# An antibody Fv against a PH domain-containing protein

The target is a PH domain-containing protein from Nostocaceae; the sequence shown may be one domain of it.

Target sequence: MKYWRIEGTYLVYIELDYDVPLQFIFTEERLSQWVQHLSEKRWGTPEVIDEFFNAASTWMIQHQKDKVFV

The starting binder, with heavy (HC) and light (LC) chains: VH: EVKLVESGGGLVQPGGSLTLSCATSGFTFSEYNMYWVRQTPEKRLEWVAYISKKGPLIYYSDAVKGRFTISRDNAKNTLFLQMSRLKSEDTAVYYCARNFRRKEFYWGQGTSVTVSS VL: DVVMTQTPLSLPVSLGDQASISCRSSQSLTFFDEDSTVHWYLQKPGQSPKLLIYKASERASGVPDRFSGSGSGTDFTLKISRVEAEDLGVYFCSQSEDGENMTFGGGTKLEIK

Structure prediction before any mutation:
Amino acid sequence: MKYWRIEGTYLVYIELDYDVPLQFIFTEERLSQWVQHLSEKRWGTPEVIDEFFNAASTWMIQHQKDKVFV
Amino acid sequence: EVKLVESGGGLVQPGGSLTLSCATSGFTFSEYNMYWVRQTPEKRLEWVAYISKKGPLIYYSDAVKGRFTISRDNAKNTLFLQMSRLKSEDTAVYYCARNFRRKEFYWGQGTSVTVSS
Amino acid sequence: DVVMTQTPLSLPVSLGDQASISCRSSQSLTFFDEDSTVHWYLQKPGQSPKLLIYKASERASGVPDRFSGSGSGTDFTLKISRVEAEDLGVYFCSQSEDGENMTFGGGTKLEIK
């Protein structure tokens, strides 16, 4: 990833250390609300948002699977 | 020990220029976003400028946009504020401050700028 | 821009009193699951501001437990359970999410009656 990194349960925007708590992104509606919020940022360019969406979507799918085995 | 030490303040006439410096030590400067914040004679706090840890994200308050330039030298652990076309409204104590994530905000001791005829 | 309205401007107290300082924002500062971006500072005479409370309710290192912060949405409060002489000075609230939107309350001077 170019703009974001995963740190524990957070997706962190590298340049500003702006952290997003992935553990609360468990529905597509919540993911869409986060995408809208981030797109309002001066640094929320299409490239930054696309990378966020892909990473958060992957986490959300993996977290649902992991929830079964916890 | 974390230290932020501002310098370069002084008395200047309207329309003049001044460059402030903030020398830092006791932490890895290049990992921190940096701010200039000023305190007016009326004791109100006003944000002035912001620079991201690597430098590509730079923001200014509307009051100083086009007149002030924030920069940093990560090799020398130093933050700068170049001020031009100074106005009486710019009279303040100028603080540099560091921020790590959206959590912590640590202030320097300040340097005084007086813009007076 | 988010306007932070701080009340009262001056708060005269006797030592040992409880003190309460209010900060109100023009927009909600509790968004989604995010931690609050409201912070509190104390500026003692002749000093720079020092962080007391971050994220509305978290005490900074070395801050006594007589200081507490609370609030959400647009309404935030700093309380001092028993005022001591070392607590005198000017209190500021602030908000910032990502650096450029930082704004401050107008300050509250805590002083002896």

The site on the target includes strand residues Glu7, Asp17 and Asp19, loop residues Ile14 to Leu16 and Lys41 to Trp43, and a helical face bearing Arg30, Gln33, Trp34 and His37.

All structures and binding changes here come from computation, not measurement. Numbering is sequential along each chain. Binder residues are marked HC or LC, and unmarked residues belong to the target. Each mutant is compared with the parent sequence, the best design so far.

## CDR-H2 and its neighbours

What consequence do HC lysine 54 to serine, HC proline 56 to isoleucine and LC aspartate 35 to asparagine have for binding?

Prediction: Binding becomes stronger, and this mutant becomes the parent sequence.

In CDR-H2, HC Lys54 only packs against Glu15, whereas serine hydrogen-bonds to it through both backbone and side chain. A short hydroxyl plausibly suits this carboxylate, though no swap is tested alone. HC Ile56 packs on Glu15 as proline does, and LC position 35 makes no steady contact either way. Elsewhere, CDR-L3 gains hydrogen bonds to Arg42, while HC Arg101 loses its salt bridges.

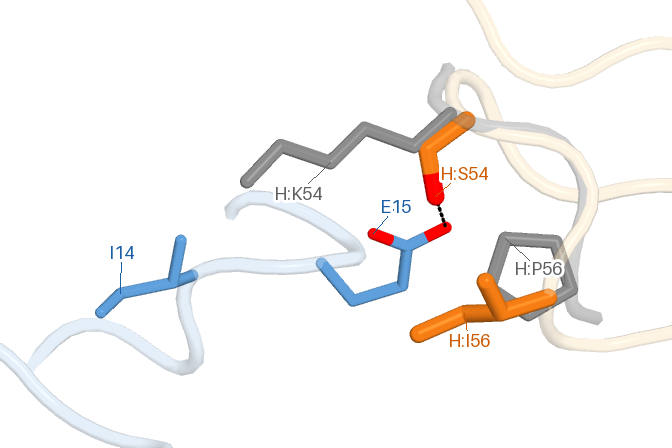
HC lysine 54 to serine and proline 56 to isoleucine beside Ile14 and Glu15, with old side chains gray, new ones orange and target residues blue. In every panel, a dashed line is a polar contact in that particular model; the text counts only contacts that most of the models share.

Do HC leucine 57 to proline, HC arginine 101 to glycine and LC glycine 99 to alanine strengthen or weaken the complex?

Prediction: They weaken it.

In the parent sequence, HC Leu57 lies against Tyr13, Glu15 and Leu16, HC Arg101 grazes Asp17, and the LC Gly99 backbone bonds to Arg42. The mutant cannot be placed reliably on the target. Proline and glycine may disturb the loops, but that is conjecture.

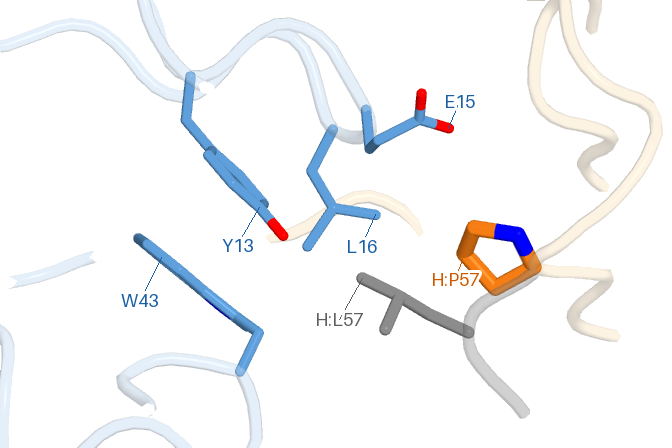
HC leucine 57 to proline, with Tyr13, Glu15, Leu16 and Trp43.

What happens to binding with HC serine 52 to lysine, HC serine 54 to glutamine and LC glutamate 34 to aspartate?

Prediction: Binding deteriorates.

Both serines hydrogen-bond to Glu15 in the parent sequence, while LC Glu34 has no steady partner. No dependable arrangement emerges for the mutant. Longer side chains may not fit around Glu15, even with lysine's complementary charge.

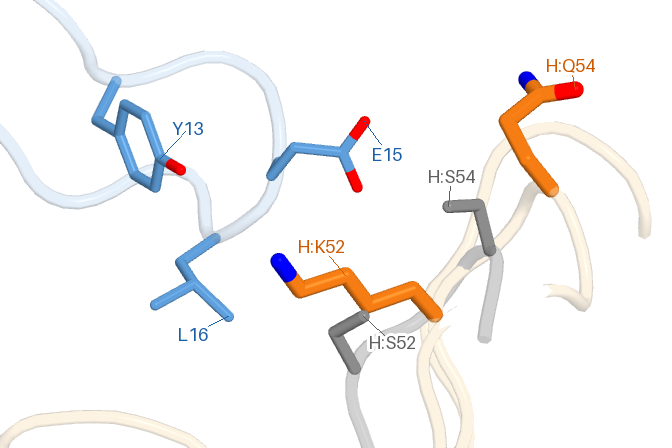
HC serine 52 to lysine and serine 54 to glutamine, with Tyr13, Glu15 and Leu16.

Would ordering HC lysine 53 to serine, HC serine 54 to glycine and LC glutamate 100 to lysine give a better binder?

Prediction: No, a worse binder.

HC position 53 gives up its salt bridge to Asp17 and its bond to the Ile14 backbone, and HC Gly54 lets go of Glu15. LC Glu100 rests against Lys41, whereas lysine brings positive charge close to Arg42. The binder shifts, and any of these changes could contribute.

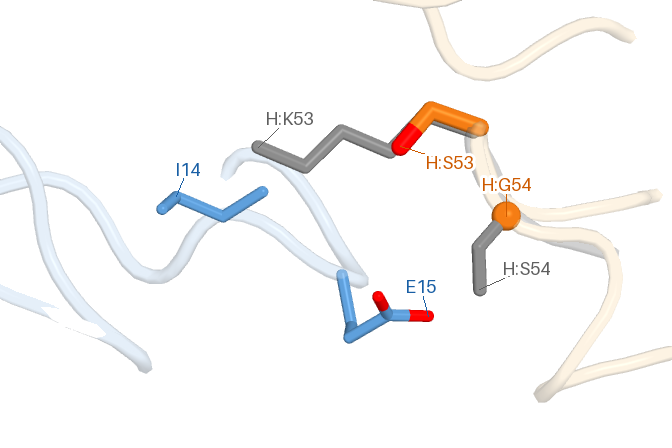
HC lysine 53 to serine and serine 54 to glycine near Ile14 and Glu15, with the old binder laid onto the new pose.

## CDR-H3 and the surrounding loops

How would you characterise the effect of HC arginine 102 to asparagine?

Prediction: Highly favourable. Binding improves greatly, and this mutant is the new parent sequence.

HC Arg102 only brushes Asp19, and asparagine makes no steady contact. The gains are next door in CDR-H3: HC Arg101 forms a salt bridge to Glu7, and both it and HC Phe100 pack on Asp17. Removing an underused positive charge may let the loop settle against the acidic strands.

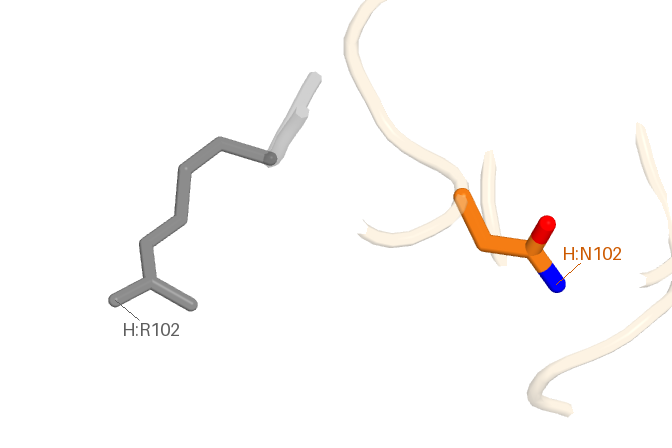
HC arginine 102 to asparagine, with the old binder laid onto the new pose and no target residue near enough to draw.

Is the mutant with HC leucine 57 to tyrosine, HC phenylalanine 100 to alanine and LC phenylalanine 31 to glutamate a better binder than the parent sequence?

Prediction: No, it is a poorer binder.

HC Tyr57 keeps leucine's packing on Glu15 and Leu16, reaches Trp43 and hydrogen-bonds to Tyr13. However, HC Ala100 scarcely reaches Asp17, and LC Glu31 leaves Trp34 and His37. CDR-L3 also loses contacts with Leu16, Lys41 and Arg42, so the losses may outweigh the local gain.

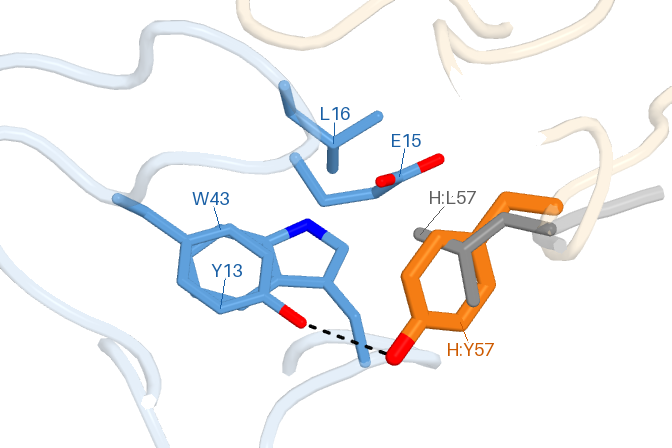
HC leucine 57 to tyrosine, with Tyr13, Glu15, Leu16 and Trp43.

What consequence do HC leucine 57 to tyrosine, LC phenylalanine 31 to glutamate and LC glutamate 100 to glutamine have?

Prediction: Binding becomes weaker.

The tyrosine makes the same added contacts, and LC Glu31 again leaves the helix. LC Gln100 loses glutamate's packing on Lys41 and its bond to the Arg42 backbone. A neutral amide may suit this basic loop less well than an acid.

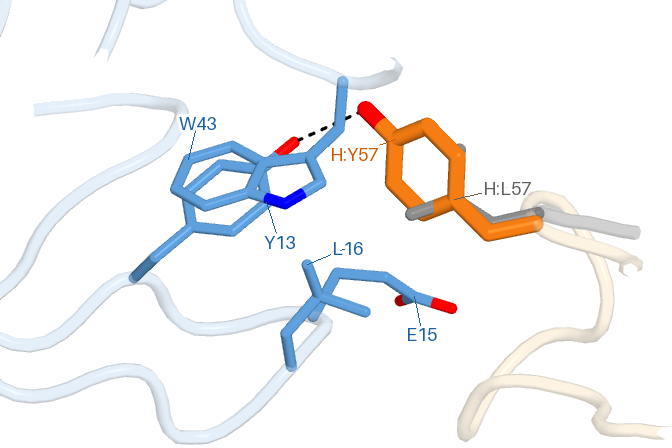
HC leucine 57 to tyrosine among Tyr13, Glu15, Leu16 and Trp43.

Do HC glutamate 31 to aspartate, HC glycine 55 to serine and HC leucine 57 to tyrosine strengthen or weaken the complex?

Prediction: They weaken it.

HC positions 31 and 55 remain at the fringes of Asp17 and Glu15, respectively. HC Tyr57 again adds Tyr13 and Trp43, while LC Glu100 comes off Lys41. Its recurrence makes tyrosine a suspect, perhaps because its bulk unsettles CDR-L3.

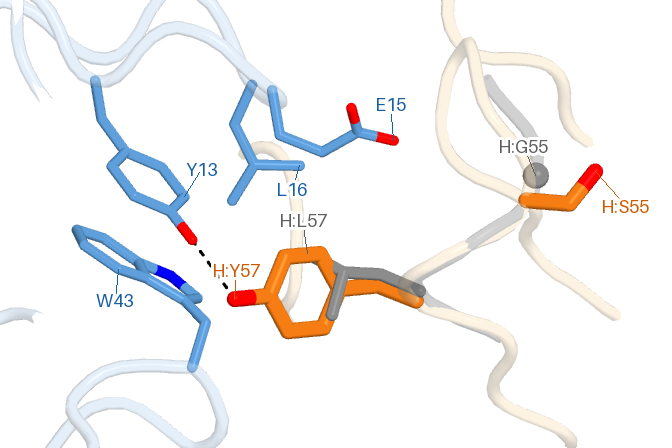
HC leucine 57 to tyrosine and glycine 55 to serine, with Tyr13, Glu15, Leu16 and Trp43.

What happens to binding with HC serine 52 to histidine, HC lysine 53 to asparagine and LC glutamate 97 to glutamine?

Prediction: Binding deteriorates sharply.

The swaps replace the hydroxyl bonded to Glu15 and remove the charges that pair with Asp17 and Lys41. The mutant finds no convincing position on the target, so the damage cannot be apportioned.

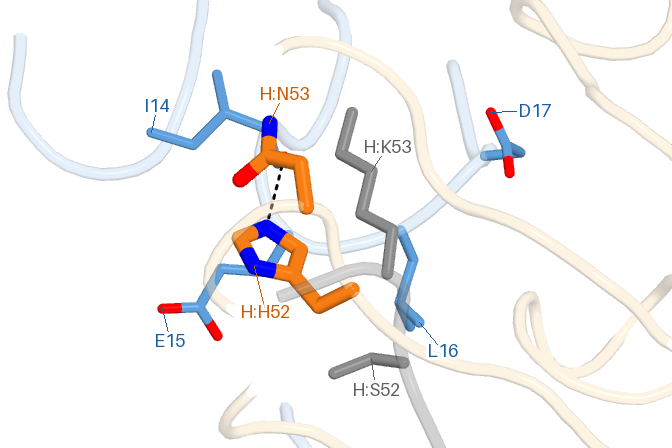
HC serine 52 to histidine and lysine 53 to asparagine, with Ile14, Glu15, Leu16 and Asp17.

Would ordering HC arginine 101 to tyrosine, LC phenylalanine 32 to tyrosine and LC glutamate 97 to tryptophan give a better binder?

Prediction: No, a much worse binder.

HC Tyr101 packs on Glu7 and Val12 but cannot reproduce arginine's salt bridges to Glu7 and Asp19. LC Trp97 trades the Lys41 salt bridge for a backbone bond and packing on His37. LC Tyr32 keeps Gln33 but leaves Arg30 and Trp34. Aromatic packing seems a poor substitute for charge pairing here.

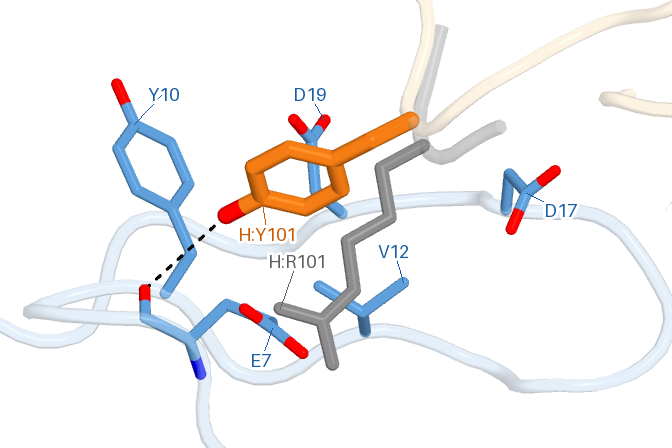
HC arginine 101 to tyrosine near Glu7, Val12, Asp17 and Asp19, with the old binder laid onto the new pose.

How would you characterise HC isoleucine 56 to glutamine, HC leucine 57 to phenylalanine and HC arginine 101 to threonine?

Prediction: Highly unfavourable. Binding suffers badly.

HC Gln56 still packs on Glu15, and HC Phe57 extends to Tyr13 and Trp43. Short, neutral HC Thr101 loses arginine's hold on the acidic strands, and the binder moves. That lost charge pairing is a likely contributor.

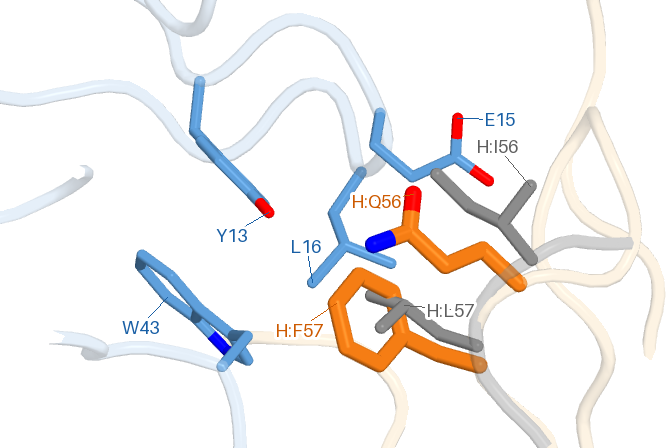
HC leucine 57 to phenylalanine and isoleucine 56 to glutamine, with Tyr13, Glu15, Leu16 and Trp43.

## The heavy-chain loops around Leu16 and Asp17

Is the mutant with HC asparagine 33 to glutamine a better binder than the parent sequence?

Prediction: No, it is a far poorer binder.

In CDR-H1, asparagine only skims Glu15 and Leu16. Glutamine, one carbon longer, packs on Leu16 and bonds to its backbone. These added contacts do not explain the result.

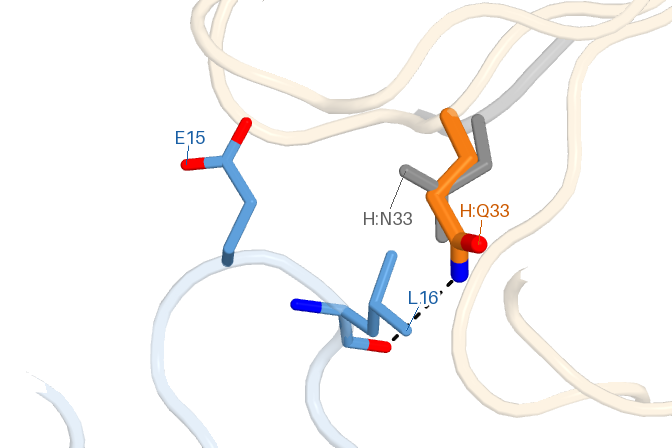
HC asparagine 33 to glutamine beside Glu15 and Leu16.

What consequence do HC glutamate 31 to isoleucine, HC tyrosine 50 to serine and HC phenylalanine 100 to arginine have?

Prediction: Binding becomes stronger, and this mutant takes over as the parent sequence.

HC Arg100 turns packing against Asp17 into a salt bridge, despite the like charge of nearby Arg5. HC Ile31 stays peripheral but removes an acid near Asp17, and HC Ser50 gives up packing on Leu16. Better charge matching is a plausible reason, although the swaps are not separated.

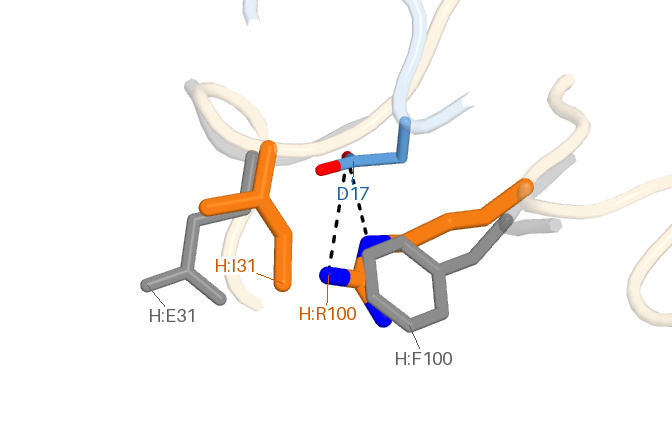
HC phenylalanine 100 to arginine and glutamate 31 to isoleucine beside Asp17.

Do HC serine 52 to tyrosine, HC leucine 57 to arginine and HC arginine 100 to glycine strengthen or weaken the complex?

Prediction: They weaken it greatly.

HC Tyr52 packs on Glu15 and Leu16 but lacks serine's hydrogen bond. HC Arg57 loses leucine's packing, and HC Gly100 forfeits the Asp17 salt bridge. HC Ser54 and HC Ile56 also loosen from Glu15, suggesting that CDR-H2 accommodates the bulk poorly.

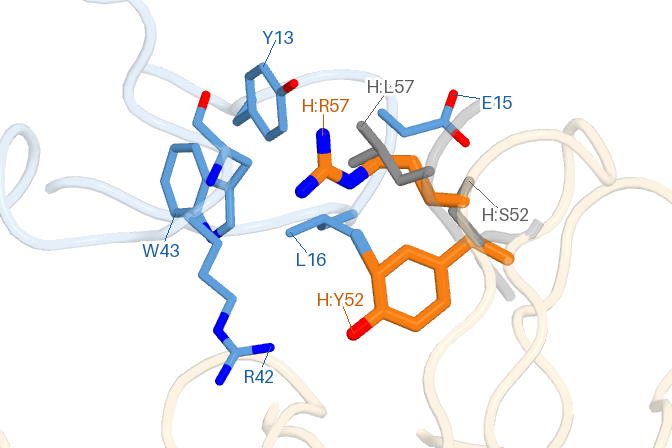
HC leucine 57 to arginine and serine 52 to tyrosine, with Tyr13, Glu15, Leu16, Arg42 and Trp43.

## CDR-L1 and the helical face

What happens to binding with LC phenylalanine 31 to glutamate?

Prediction: Binding stays about level, and the parent sequence is kept.

Glutamate abandons Trp34 and His37 and just grazes Arg30. LC Phe32 picks up His37, which may compensate. The earlier mutants containing this swap therefore probably suffer from their other changes.

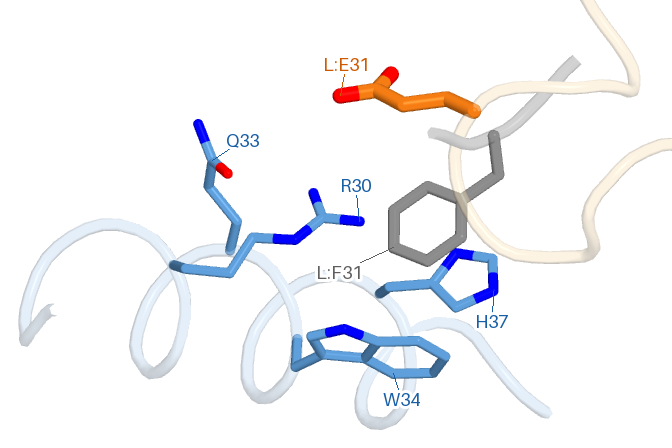
LC phenylalanine 31 to glutamate, with Arg30, Gln33, Trp34 and His37.

Would ordering LC phenylalanine 32 to tyrosine give a better binder?

Prediction: No, a roughly equivalent one, so the parent sequence stays.

The ring still packs on Arg30 and Gln33, gaining a hydrogen bond to Gln33 while losing Trp34. The exchange appears even.

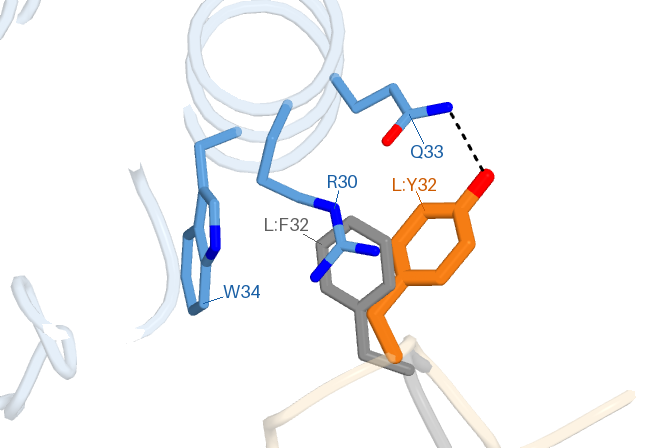
LC phenylalanine 32 to tyrosine, with Arg30, Gln33 and Trp34.

How would you characterise HC leucine 57 to tyrosine, LC phenylalanine 32 to leucine and LC glutamate 97 to leucine?

Prediction: Unfavourable. Binding suffers.

LC Leu32 preserves the helix contacts, and HC Tyr57 adds Trp43. LC Leu97 cannot pair with Lys41, however, and HC Arg100 loses its bridge to Asp17. Again, extra packing seems not to repay lost salt bridges.

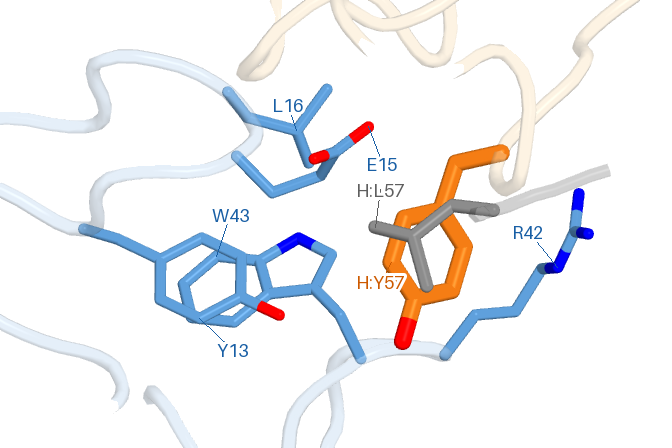
HC leucine 57 to tyrosine, with Tyr13, Glu15, Leu16, Arg42 and Trp43.

## What this target wants

The best design carries HC Ile31, Ser50, Ser54, Ile56, Arg100 and Asn102, plus LC Asn35. It is predicted to bind far better than the start, with a confidently modelled interface.

Final sequence: VH: EVKLVESGGGLVQPGGSLTLSCATSGFTFSIYNMYWVRQTPEKRLEWVASISKSGILIYYSDAVKGRFTISRDNAKNTLFLQMSRLKSEDTAVYYCARNRRNKEFYWGQGTSVTVSS VL: DVVMTQTPLSLPVSLGDQASISCRSSQSLTFFDENSTVHWYLQKPGQSPKLLIYKASERASGVPDRFSGSGSGTDFTLKISRVEAEDLGVYFCSQSEDGENMTFGGGTKLEIK

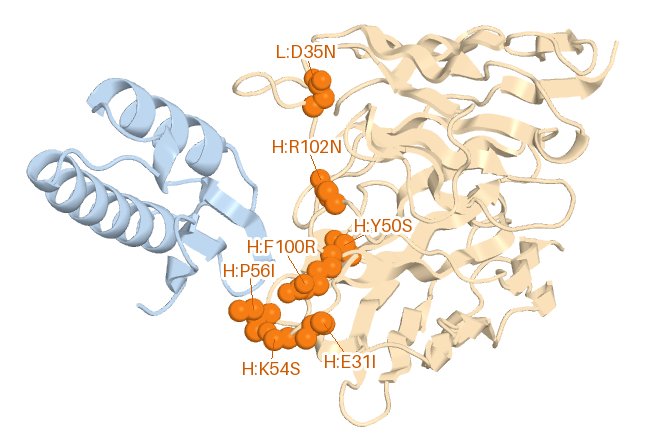
The final complex, with the target pale blue, the binder pale orange and side chains that differ from the start as orange spheres.

The predictions favour small hydroxyls at HC 52 and 54 to hydrogen-bond with Glu15, and compact hydrophobic side chains at HC 56 and 57 to pack against the Glu15–Leu16 loop. They favour HC Lys53, Arg100 and Arg101 facing Asp17, with HC Arg101 also reaching Glu7 and Asp19, but neutral asparagine over arginine at HC 102. Opposite Lys41 and Arg42, they favour glutamates at LC 97 and 100. LC 31 and 32 cover the helix and tolerate the single swaps tried.

The predictions argue against glutamine at HC 33, bulk at HC 52 or 57, and removing the paired charges. Of these warnings, only the first rests on a swap tested alone.